# Nanobody substitutions against YtcD

The target is the putative HTH-type transcriptional regulator YtcD from Bacillaceae.

Target sequence: MFHVKPTNFPVNRALDVIGGKWRPQVYCALENGPKRFSELEREIPEINRKVLTDQLRDLEQLGMVKRTEYPGKTLHVEYELTEAAMTLQPTMKSLCKWGTESCSDEQ

Starting nanobody, numbered sequentially: QVQLVESGGGLVQAGGSLRLSCAASGSISSINSYGWYRQAPGKQRELVAAINVLGDTEYADSVKGRFTISRDNAKNTVYLQMNSLKPGDTAVYYCNLLQILRRQLELYWGQGTQVTVSS

Computed backbone of the complex, before any changes:
Amino acid sequence: MFHVKPTNFPVNRALDVIGGKWRPQVYCALENGPKRFSELEREIPEINRKVLTDQLRDLEQLGMVKRTEYPGKTLHVEYELTEAAMTLQPTMKSLCKWGTESCSDEQ
Amino acid sequence: QVQLVESGGGLVQAGGSLRLSCAASGSISSINSYGWYRQAPGKQRELVAAINVLGDTEYADSVKGRFTISRDNAKNTVYLQMNSLKPGDTAVYYCNLLQILRRQLELYWGQGTQVTVSS
Repeated sequence: MFHVKPTNFPVNRALDVIGGKWRPQVYCALENGPKRFSELEREIPEINRKVLTDQLRDLEQLGMVKRTEYPGKTLHVEYELTEAAMTLQPTMKSLCKWGTESCSDEQ
Repeated sequence: QVQLVESGGGLVQAGGSLRLSCAASGSISSINSYGWYRQAPGKQRELVAAINVLGDTEYADSVKGRFTISRDNAKNTVYLQMNSLKPGDTAVYYCNLLQILRRQLELYWGQGTQVTVSS
């Protein structure tokens, strides 16, 4: 009998939520609290506005990020990790460090 | 929705053992991780142990070798076997379930069960 492997392996389902080049980096940028879009753009090397917009939308739909609009005359929007996403923090810290070191390892 | 109900807490002498159970009901995904957390008076809630659907486990350093997490997928139940208990293990123990269902990350908590270890 063949052991059940990659096509039934739950890691593929988890990667649909947390995988890719950018999702771990957005996660890492939000680990310490809410951020505005411009702060995230500055903190993630080489990301452009369209990509960041798409990533934040995806993460919101996946239950990883919540977007909050603050009332007032000027649009003020912040993004932050959900409690569910924060529960993944030890695992995500490892992924984030590995991915970020590939992109932001400056000497 | 998921509901989690912990049981098995109580008062025990130092050196003793307890087994906690956490029964999950509702819409349980095939992609999940159960965790046991504890919170002592005046302290923050901390991870004790976690287990995913593949049986991979994680333990806090303070409980390695004394506590064992296990799961019964047919019963949607997670267990924490706690051996060689110390007064410092006194806390409210909470289980949680982190799952991915319909491409959504979801987190559920139980209400907690008290464990008291007397010296």

All structures and effects on binding described here come from computational prediction, not from measurement.

## Leu54Ile, Leu98Arg and Leu105Ser

In the binder's CDR2 loop, Leu54 touches target Phe9 and Pro10. In CDR3, Leu98 rests on target Ala84, Thr87 and Leu88, while Leu105 meets target Met64, Ala84 and Ala85 and shares a backbone hydrogen bond with Leu62. What if all three change?

Prediction: Modelled binding is far weaker, with no reliable pose. Charged and polar replacements probably suit this largely nonpolar surface poorly.

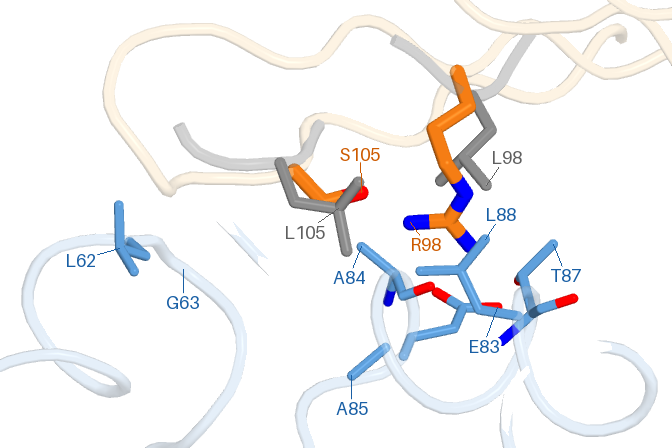
Leu98Arg and Leu105Ser on the earlier pose, with old side chains gray, new ones orange and target residues, including Leu62 and Thr87, blue. In every panel, a dashed line is a polar contact in that particular model; the text goes by what most predictions agree on, which may be fewer bonds.

## Leu54Asn, Leu98Arg and Leu105Tyr

What if the same leucines give way to an amide at 54, arginine at 98 and an aromatic ring at 105?

Prediction: The combination is predicted to be strongly deleterious and yields no convincing complex. Leu98Arg, common to both mutants, is a suspect but is not isolated.

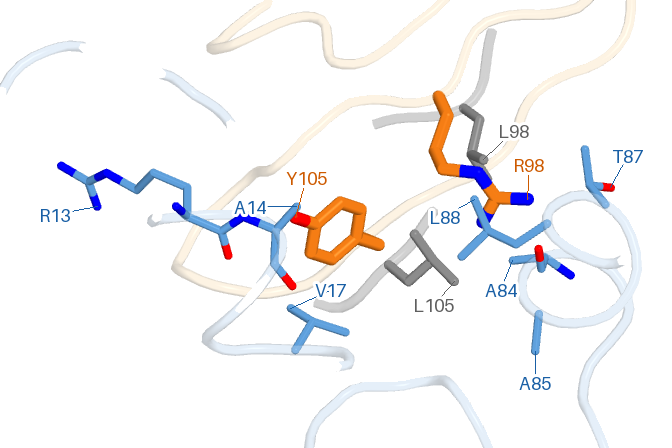
Leu98Arg and Leu105Tyr on the earlier pose, near target Val17, Ala84 and Leu88.

## Glu58Ser

Glu58 in CDR2 only grazes target Pro90. How does a small, neutral serine compare?

Prediction: Predicted binding is stronger, and this becomes the working design. Ser58 hydrogen-bonds to target Gln89 and lies against Pro90 and Lys93. The nanobody shifts, bringing its Ser33 onto target Thr87 and its Tyr37 onto target Glu83, while its Leu105 loses the backbone hydrogen bond. The shorter side chain may let it settle closer to this helix.

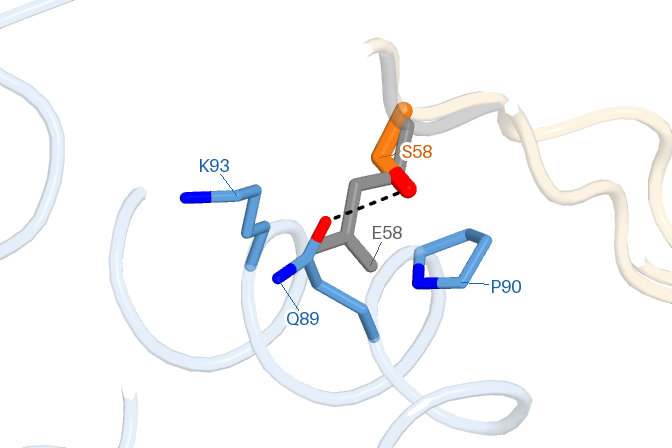
Glu58Ser beside target Gln89, Pro90 and Lys93, with the old binder laid onto the new pose.

## Ser33Ile, Tyr34Met and Ser58Glu

In CDR1, Ser33 sits against target Thr87 and Tyr34 brushes it. What follows from replacing both while returning Ser58, the partner of target Gln89, to glutamate?

Prediction: This is predicted to weaken binding greatly, leaving no dependable pose. The starting design docks with Glu58, so the CDR1 substitutions probably contribute.

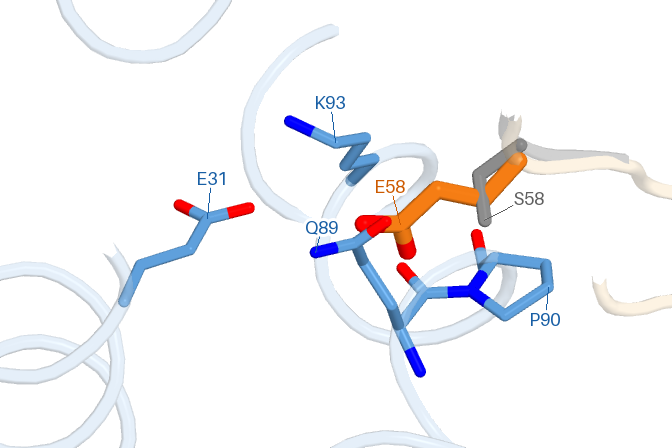
Ser58Glu on the earlier pose, near target Gln89, Pro90 and Lys93.

## Ser29Glu, Ser33Val and Arg102Pro

Ser29 in CDR1 and Arg102 in CDR3 have no lasting contacts, while Ser33 touches target Thr87. What do these replacements bring?

Prediction: Together they are predicted to be beneficial, and all three are kept. Glu29 forms a salt bridge with target Arg13, Pro102 leans on that same arginine, and Val33 spans target Thr87 and Pro90. Better charge matching and added nonpolar contact may both help.

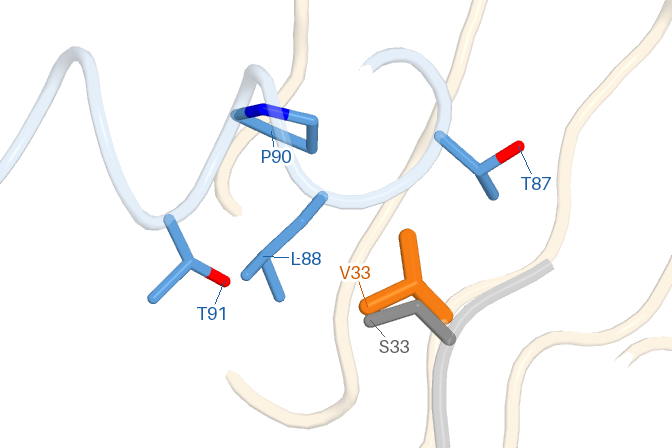
Ser33Val beside target Thr87 and Pro90.

## Val53Ile

Val53 in CDR2 starts out on target Pro10 but has no stable contact in the working design. Does an extra carbon matter?

Prediction: The substitution is predicted to be neutral, so valine stays. Isoleucine finds no steady partner either.

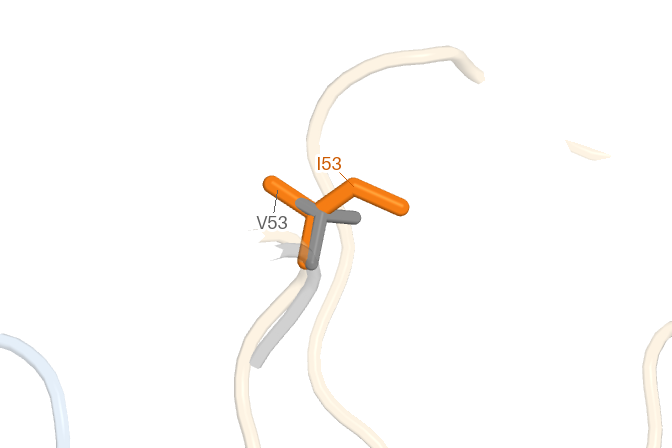
Val53Ile, with no target residue close enough to draw.

## Val33Leu, Asn52Thr and Arg103Pro

Val33 covers target Thr87 and Pro90, Asn52 in CDR2 hydrogen-bonds to target Thr91, and Arg103 in CDR3 skims target Asp16. How does this mutant fare?

Prediction: Computed binding is much weaker, and no clear pose emerges. Crowding at 33, a lost hydrogen bond at 52 or a constrained backbone at 103 could each be responsible.

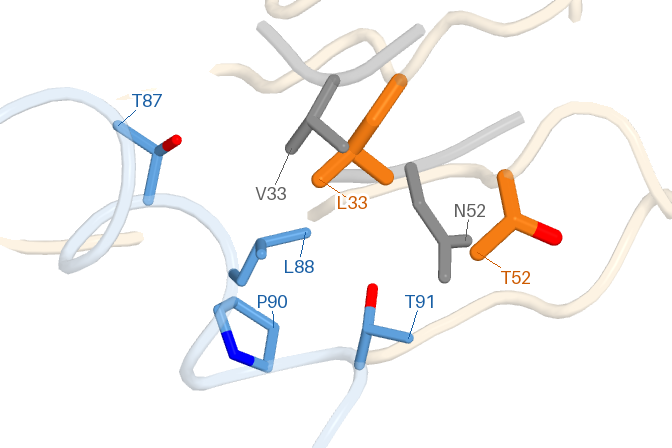
Val33Leu and Asn52Thr near target Thr87, Pro90 and Thr91.

## Tyr34Leu and Ile100Pro

Tyr34 lightly touches target Thr87. Ile100 in CDR3 lies against target Arg13 and hydrogen-bonds to it through its own backbone. What do leucine and proline do here?

Prediction: The pair is predicted to weaken binding. Leu34 makes no lasting contact, Pro100 only grazes target Pro10, and binder Ser30 loses its hydrogen bond to target Arg13. Proline may reshape the loop that holds the arginine.

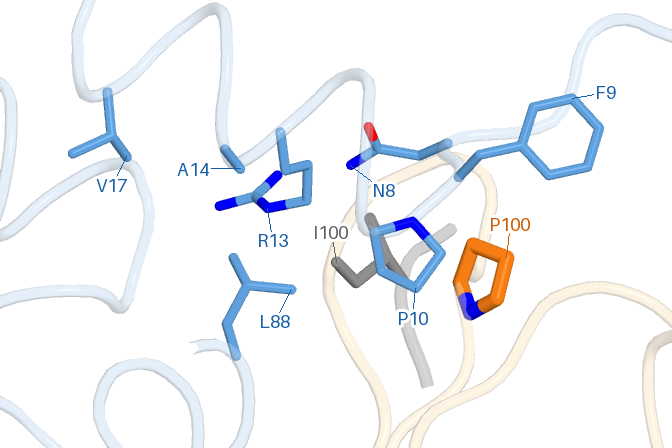
Ile100Pro near target Pro10, Arg13 and Ala14.

## Ile31Leu and Leu54Val

Ile31 in CDR1 touches target Pro10 and Arg13, while Leu54 now lacks a steady partner. Do two conservative substitutions register?

Prediction: They are predicted to strengthen binding, and both enter the working design. Leu31 rests on target Arg13 and Ala14, whereas Val54 stays unengaged. That points to a better fit at 31, though neither change is tested alone.

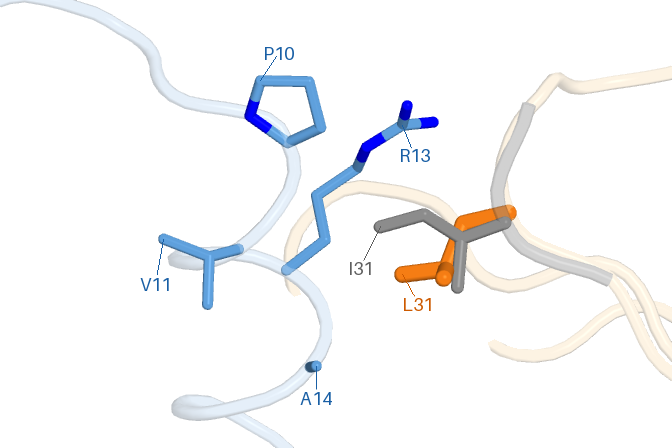
Ile31Leu beside target Pro10, Arg13 and Ala14.

## Leu31Gly, Asn96Asp and Pro102Ala

Leu31 and Pro102 both contact target Arg13, and Asn96 in CDR3 hydrogen-bonds to target Thr87. What comes of trimming the first two and charging the third?

Prediction: Predicted binding is far weaker. Asp96 keeps the hydrogen bond, but Gly31 and Ala102 lose contact, and binder Glu29 and Ser30 let go of target Arg13. Packing around that arginine probably supports its polar contacts.

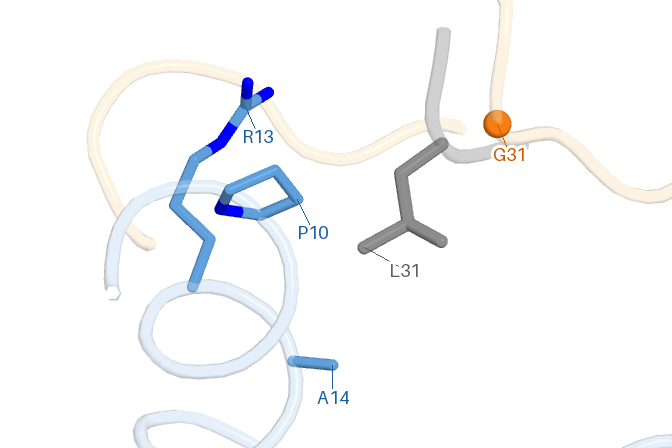
Leu31Gly near target Pro10, Arg13 and Ala14.

## Leu31Pro and Ser58Arg

Leu31 meets target Arg13 and Ala14, and Ser58 meets target Gln89, Pro90 and Lys93. How are proline and arginine received?

Prediction: The mutant has much weaker modelled binding and no settled placement. Proline may distort CDR1, while arginine would bring bulk and positive charge near target Lys93.

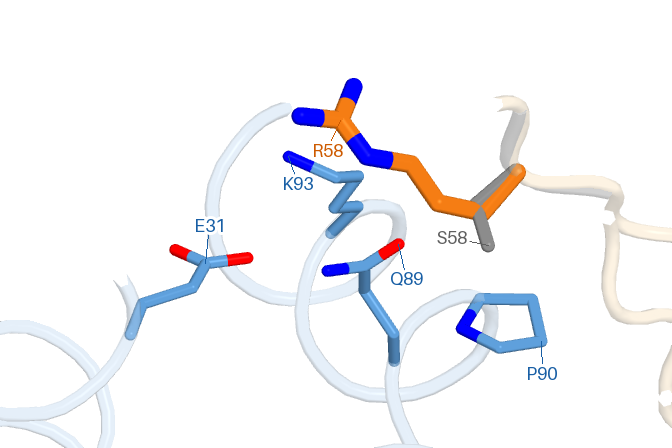
Ser58Arg on the earlier pose, near target Gln89, Pro90 and Lys93.

## Leu31Tyr, Leu98Ile and Ile100Leu

Leu31 and Ile100 lie against target Arg13, and Leu98 against target Ala84, Thr87 and Leu88. What is the effect of an aromatic ring and two isomer swaps?

Prediction: The set is predicted to be highly deleterious. Ile98 keeps the same partners and Tyr31 touches target Pro10 and Arg13, but Leu100 trades Arg13 for target Ala14. Binder Ser30, Val33 and Ser58 also lose contacts, suggesting that changes of shape spread across the interface.

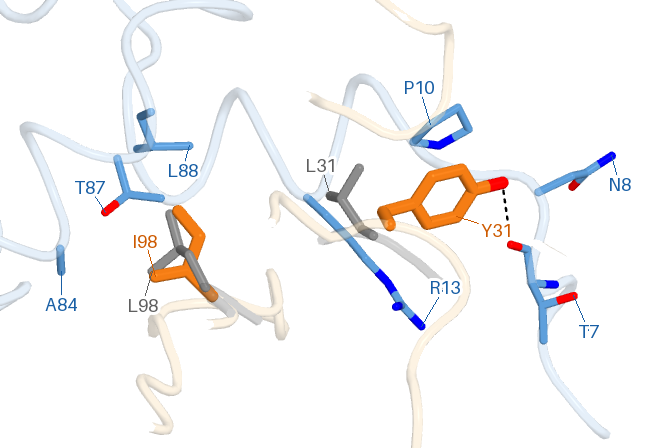
Leu31Tyr and Leu98Ile with target Pro10, Arg13, Ala84 and Leu88.

## Asn52His, Thr57Met and Leu101Phe

Asn52 hydrogen-bonds to target Thr91, while Thr57 in CDR2 and Leu101 in CDR3 just reach target Pro90 and Arg13, respectively. What if all three grow?

Prediction: Binding is predicted to weaken sharply, with no trustworthy pose. Histidine may not reproduce the hydrogen bond, but the cause is unresolved.

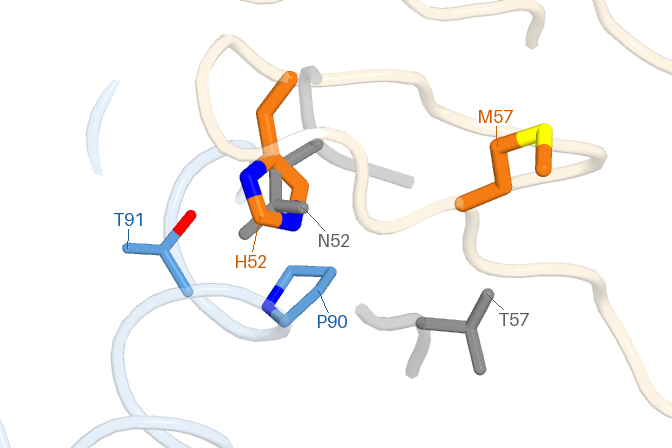
Asn52His and Thr57Met near target Pro90 and Thr91.

## Leu105Lys

Leu105 now sits on target Val17 and Met64. How does lysine, with its long chain and charged tip, do there?

Prediction: This substitution alone makes predicted binding far weaker, and the docking becomes uncertain. The hydrophobic patch probably cannot compensate for burying a charge.

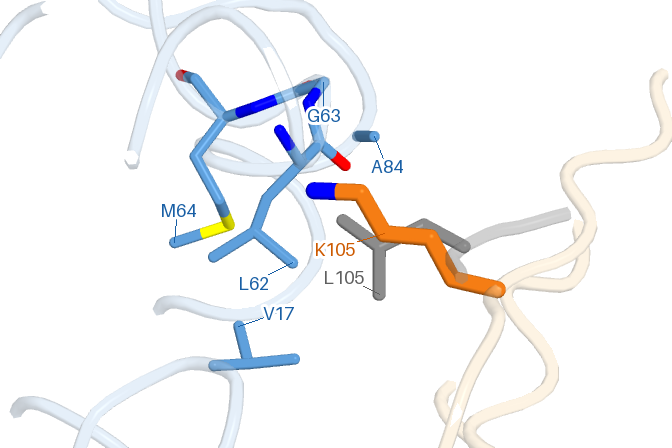
Leu105Lys on the earlier pose, near target Val17, Leu62 and Met64.

## Leu31Arg, Ile100Leu and Leu101Glu

Binder Leu31, Ile100 and, marginally, Leu101 all touch target Arg13. What happens when two take on charges and Ile100 changes its branching?

Prediction: Expected binding is much weaker, without a well-defined complex. Arg31 could repel target Arg13, although the other substitutions may share the cost.

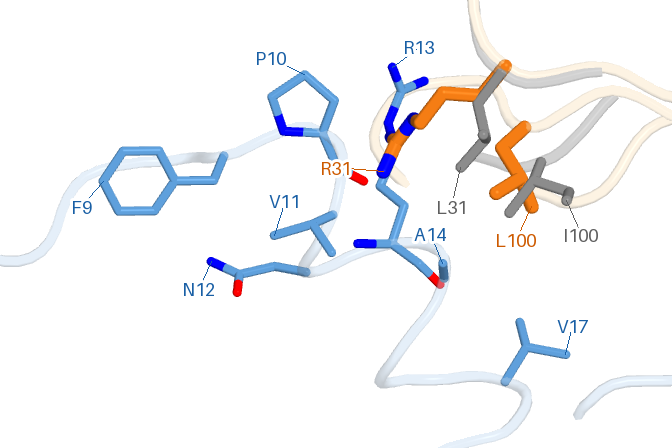
Leu31Arg and Ile100Leu on the earlier pose, near target Pro10, Arg13 and Ala14.

## Ile100Leu and Pro102Glu

Ile100 and Pro102 both press against target Arg13. How does leucine, paired with a negative charge at 102, compare?

Prediction: The pair is predicted to be deleterious. Leu100 touches target Arg13 and Ala14 but lacks the backbone hydrogen bond, and Glu102 forms no salt bridge. Binder Ser30, Leu31 and Arg103 lose contacts too. Loop shape seems to matter more here than a complementary charge.

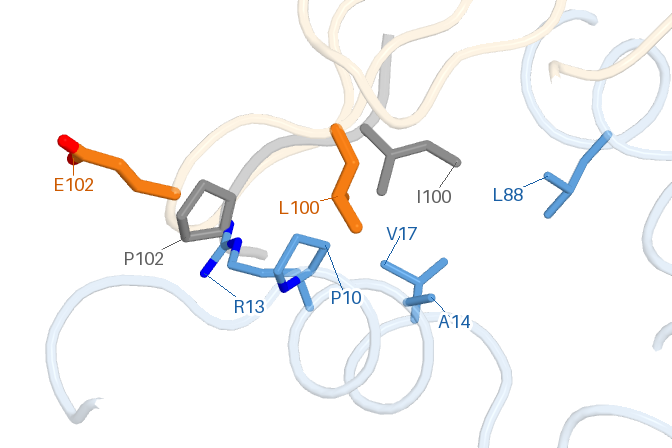
Ile100Leu and Pro102Glu near target Arg13, Ala14 and Val17.

## Arg103Ile

Arg103 lies along target Asp16 and Leu62, close to the like charge of target Arg23. What does an uncharged isoleucine change?

Prediction: It is predicted to weaken binding. Ile103 holds no steady contact, though binder Leu31 gains one with target Pro10. Arginine's reach apparently outweighs any repulsion.

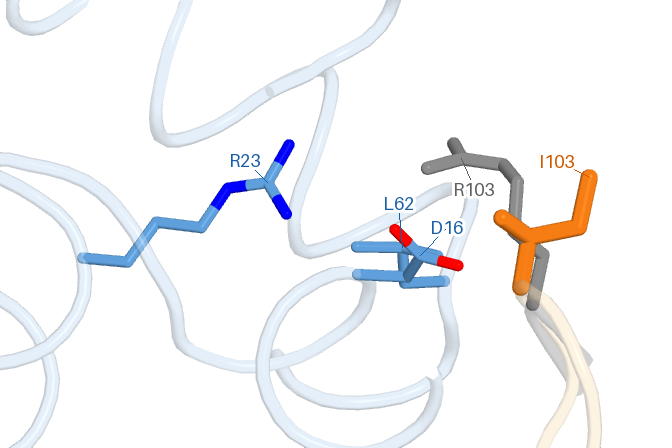
Arg103Ile near target Asp16, Arg23 and Leu62.

## Leu31Ile and Leu98Arg

Leu31 contacts target Arg13 and Ala14, and Leu98 contacts target Ala84, Thr87 and Leu88. What if the first reverts to isoleucine and the second becomes arginine?

Prediction: Computed binding is far weaker, and no credible pose remains. Earlier designs dock with Ile31, so a bulky charge at the largely nonpolar site of Leu98 is the likelier cause.

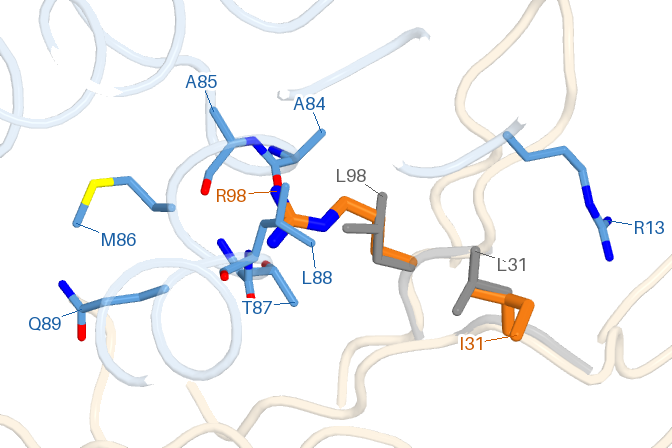
Leu31Ile and Leu98Arg on the earlier pose, near target Arg13, Ala84 and Leu88.

## Gly35Leu

Gly35 in CDR1 makes only glancing contact with target Thr87. What does adding a side chain do?

Prediction: Leucine is predicted to be severely deleterious, leaving the nanobody without a reliable placement. There is probably too little room for it, either against the target helix or within the nanobody.

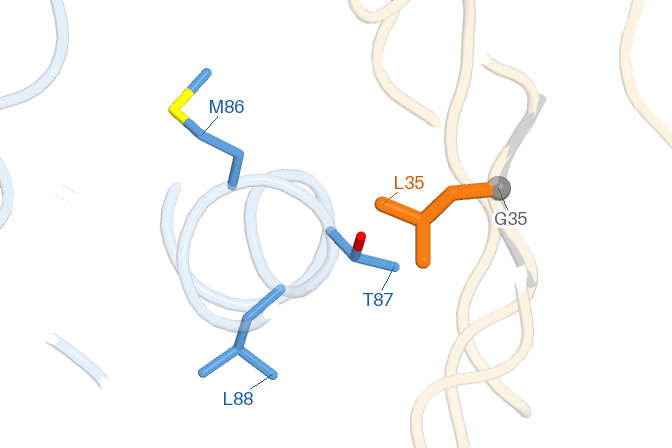
Gly35Leu on the earlier pose, near target Met86, Thr87 and Leu88.

## The final design and what YtcD wants

The best design carries Ser29Glu, Ile31Leu, Ser33Val, Leu54Val, Glu58Ser and Arg102Pro. Its predicted binding is far stronger than the starting nanobody's, with moderate confidence in the modelled interface.

Final sequence: QVQLVESGGGLVQAGGSLRLSCAASGSIESLNVYGWYRQAPGKQRELVAAINVVGDTSYADSVKGRFTISRDNAKNTVYLQMNSLKPGDTAVYYCNLLQILPRQLELYWGQGTQVTVSS

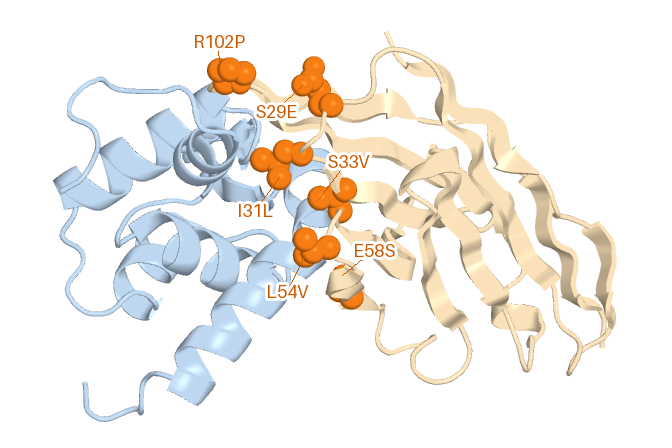
The final complex, with the target pale blue, the binder pale orange and side chains that differ from the start as orange spheres.

The predictions favor a binder that grips two helical stretches. Around target Arg13, they favor an acidic residue at 29, a hydrogen-bonding Ser30 and close packing from Leu31, Ile100 and Pro102. Along target Glu83 to Ser94, they favor nonpolar Val33 and Leu98, glycine at 35 and a small polar residue at 58, with binder Tyr37, Asn52 and Asn96 supplying hydrogen bonds. Alongside, they prefer hydrophobic Leu105 on target Val17 and Met64, and the long Arg103 reaching target Asp16 and Leu62.

Single substitutions argue against lysine at 105, bulk at 35, isoleucine at 103 and glutamate at 58. The predictions also disfavor arginine at 98 and changes that loosen the hold on target Arg13, although that evidence comes from combined substitutions and is less certain.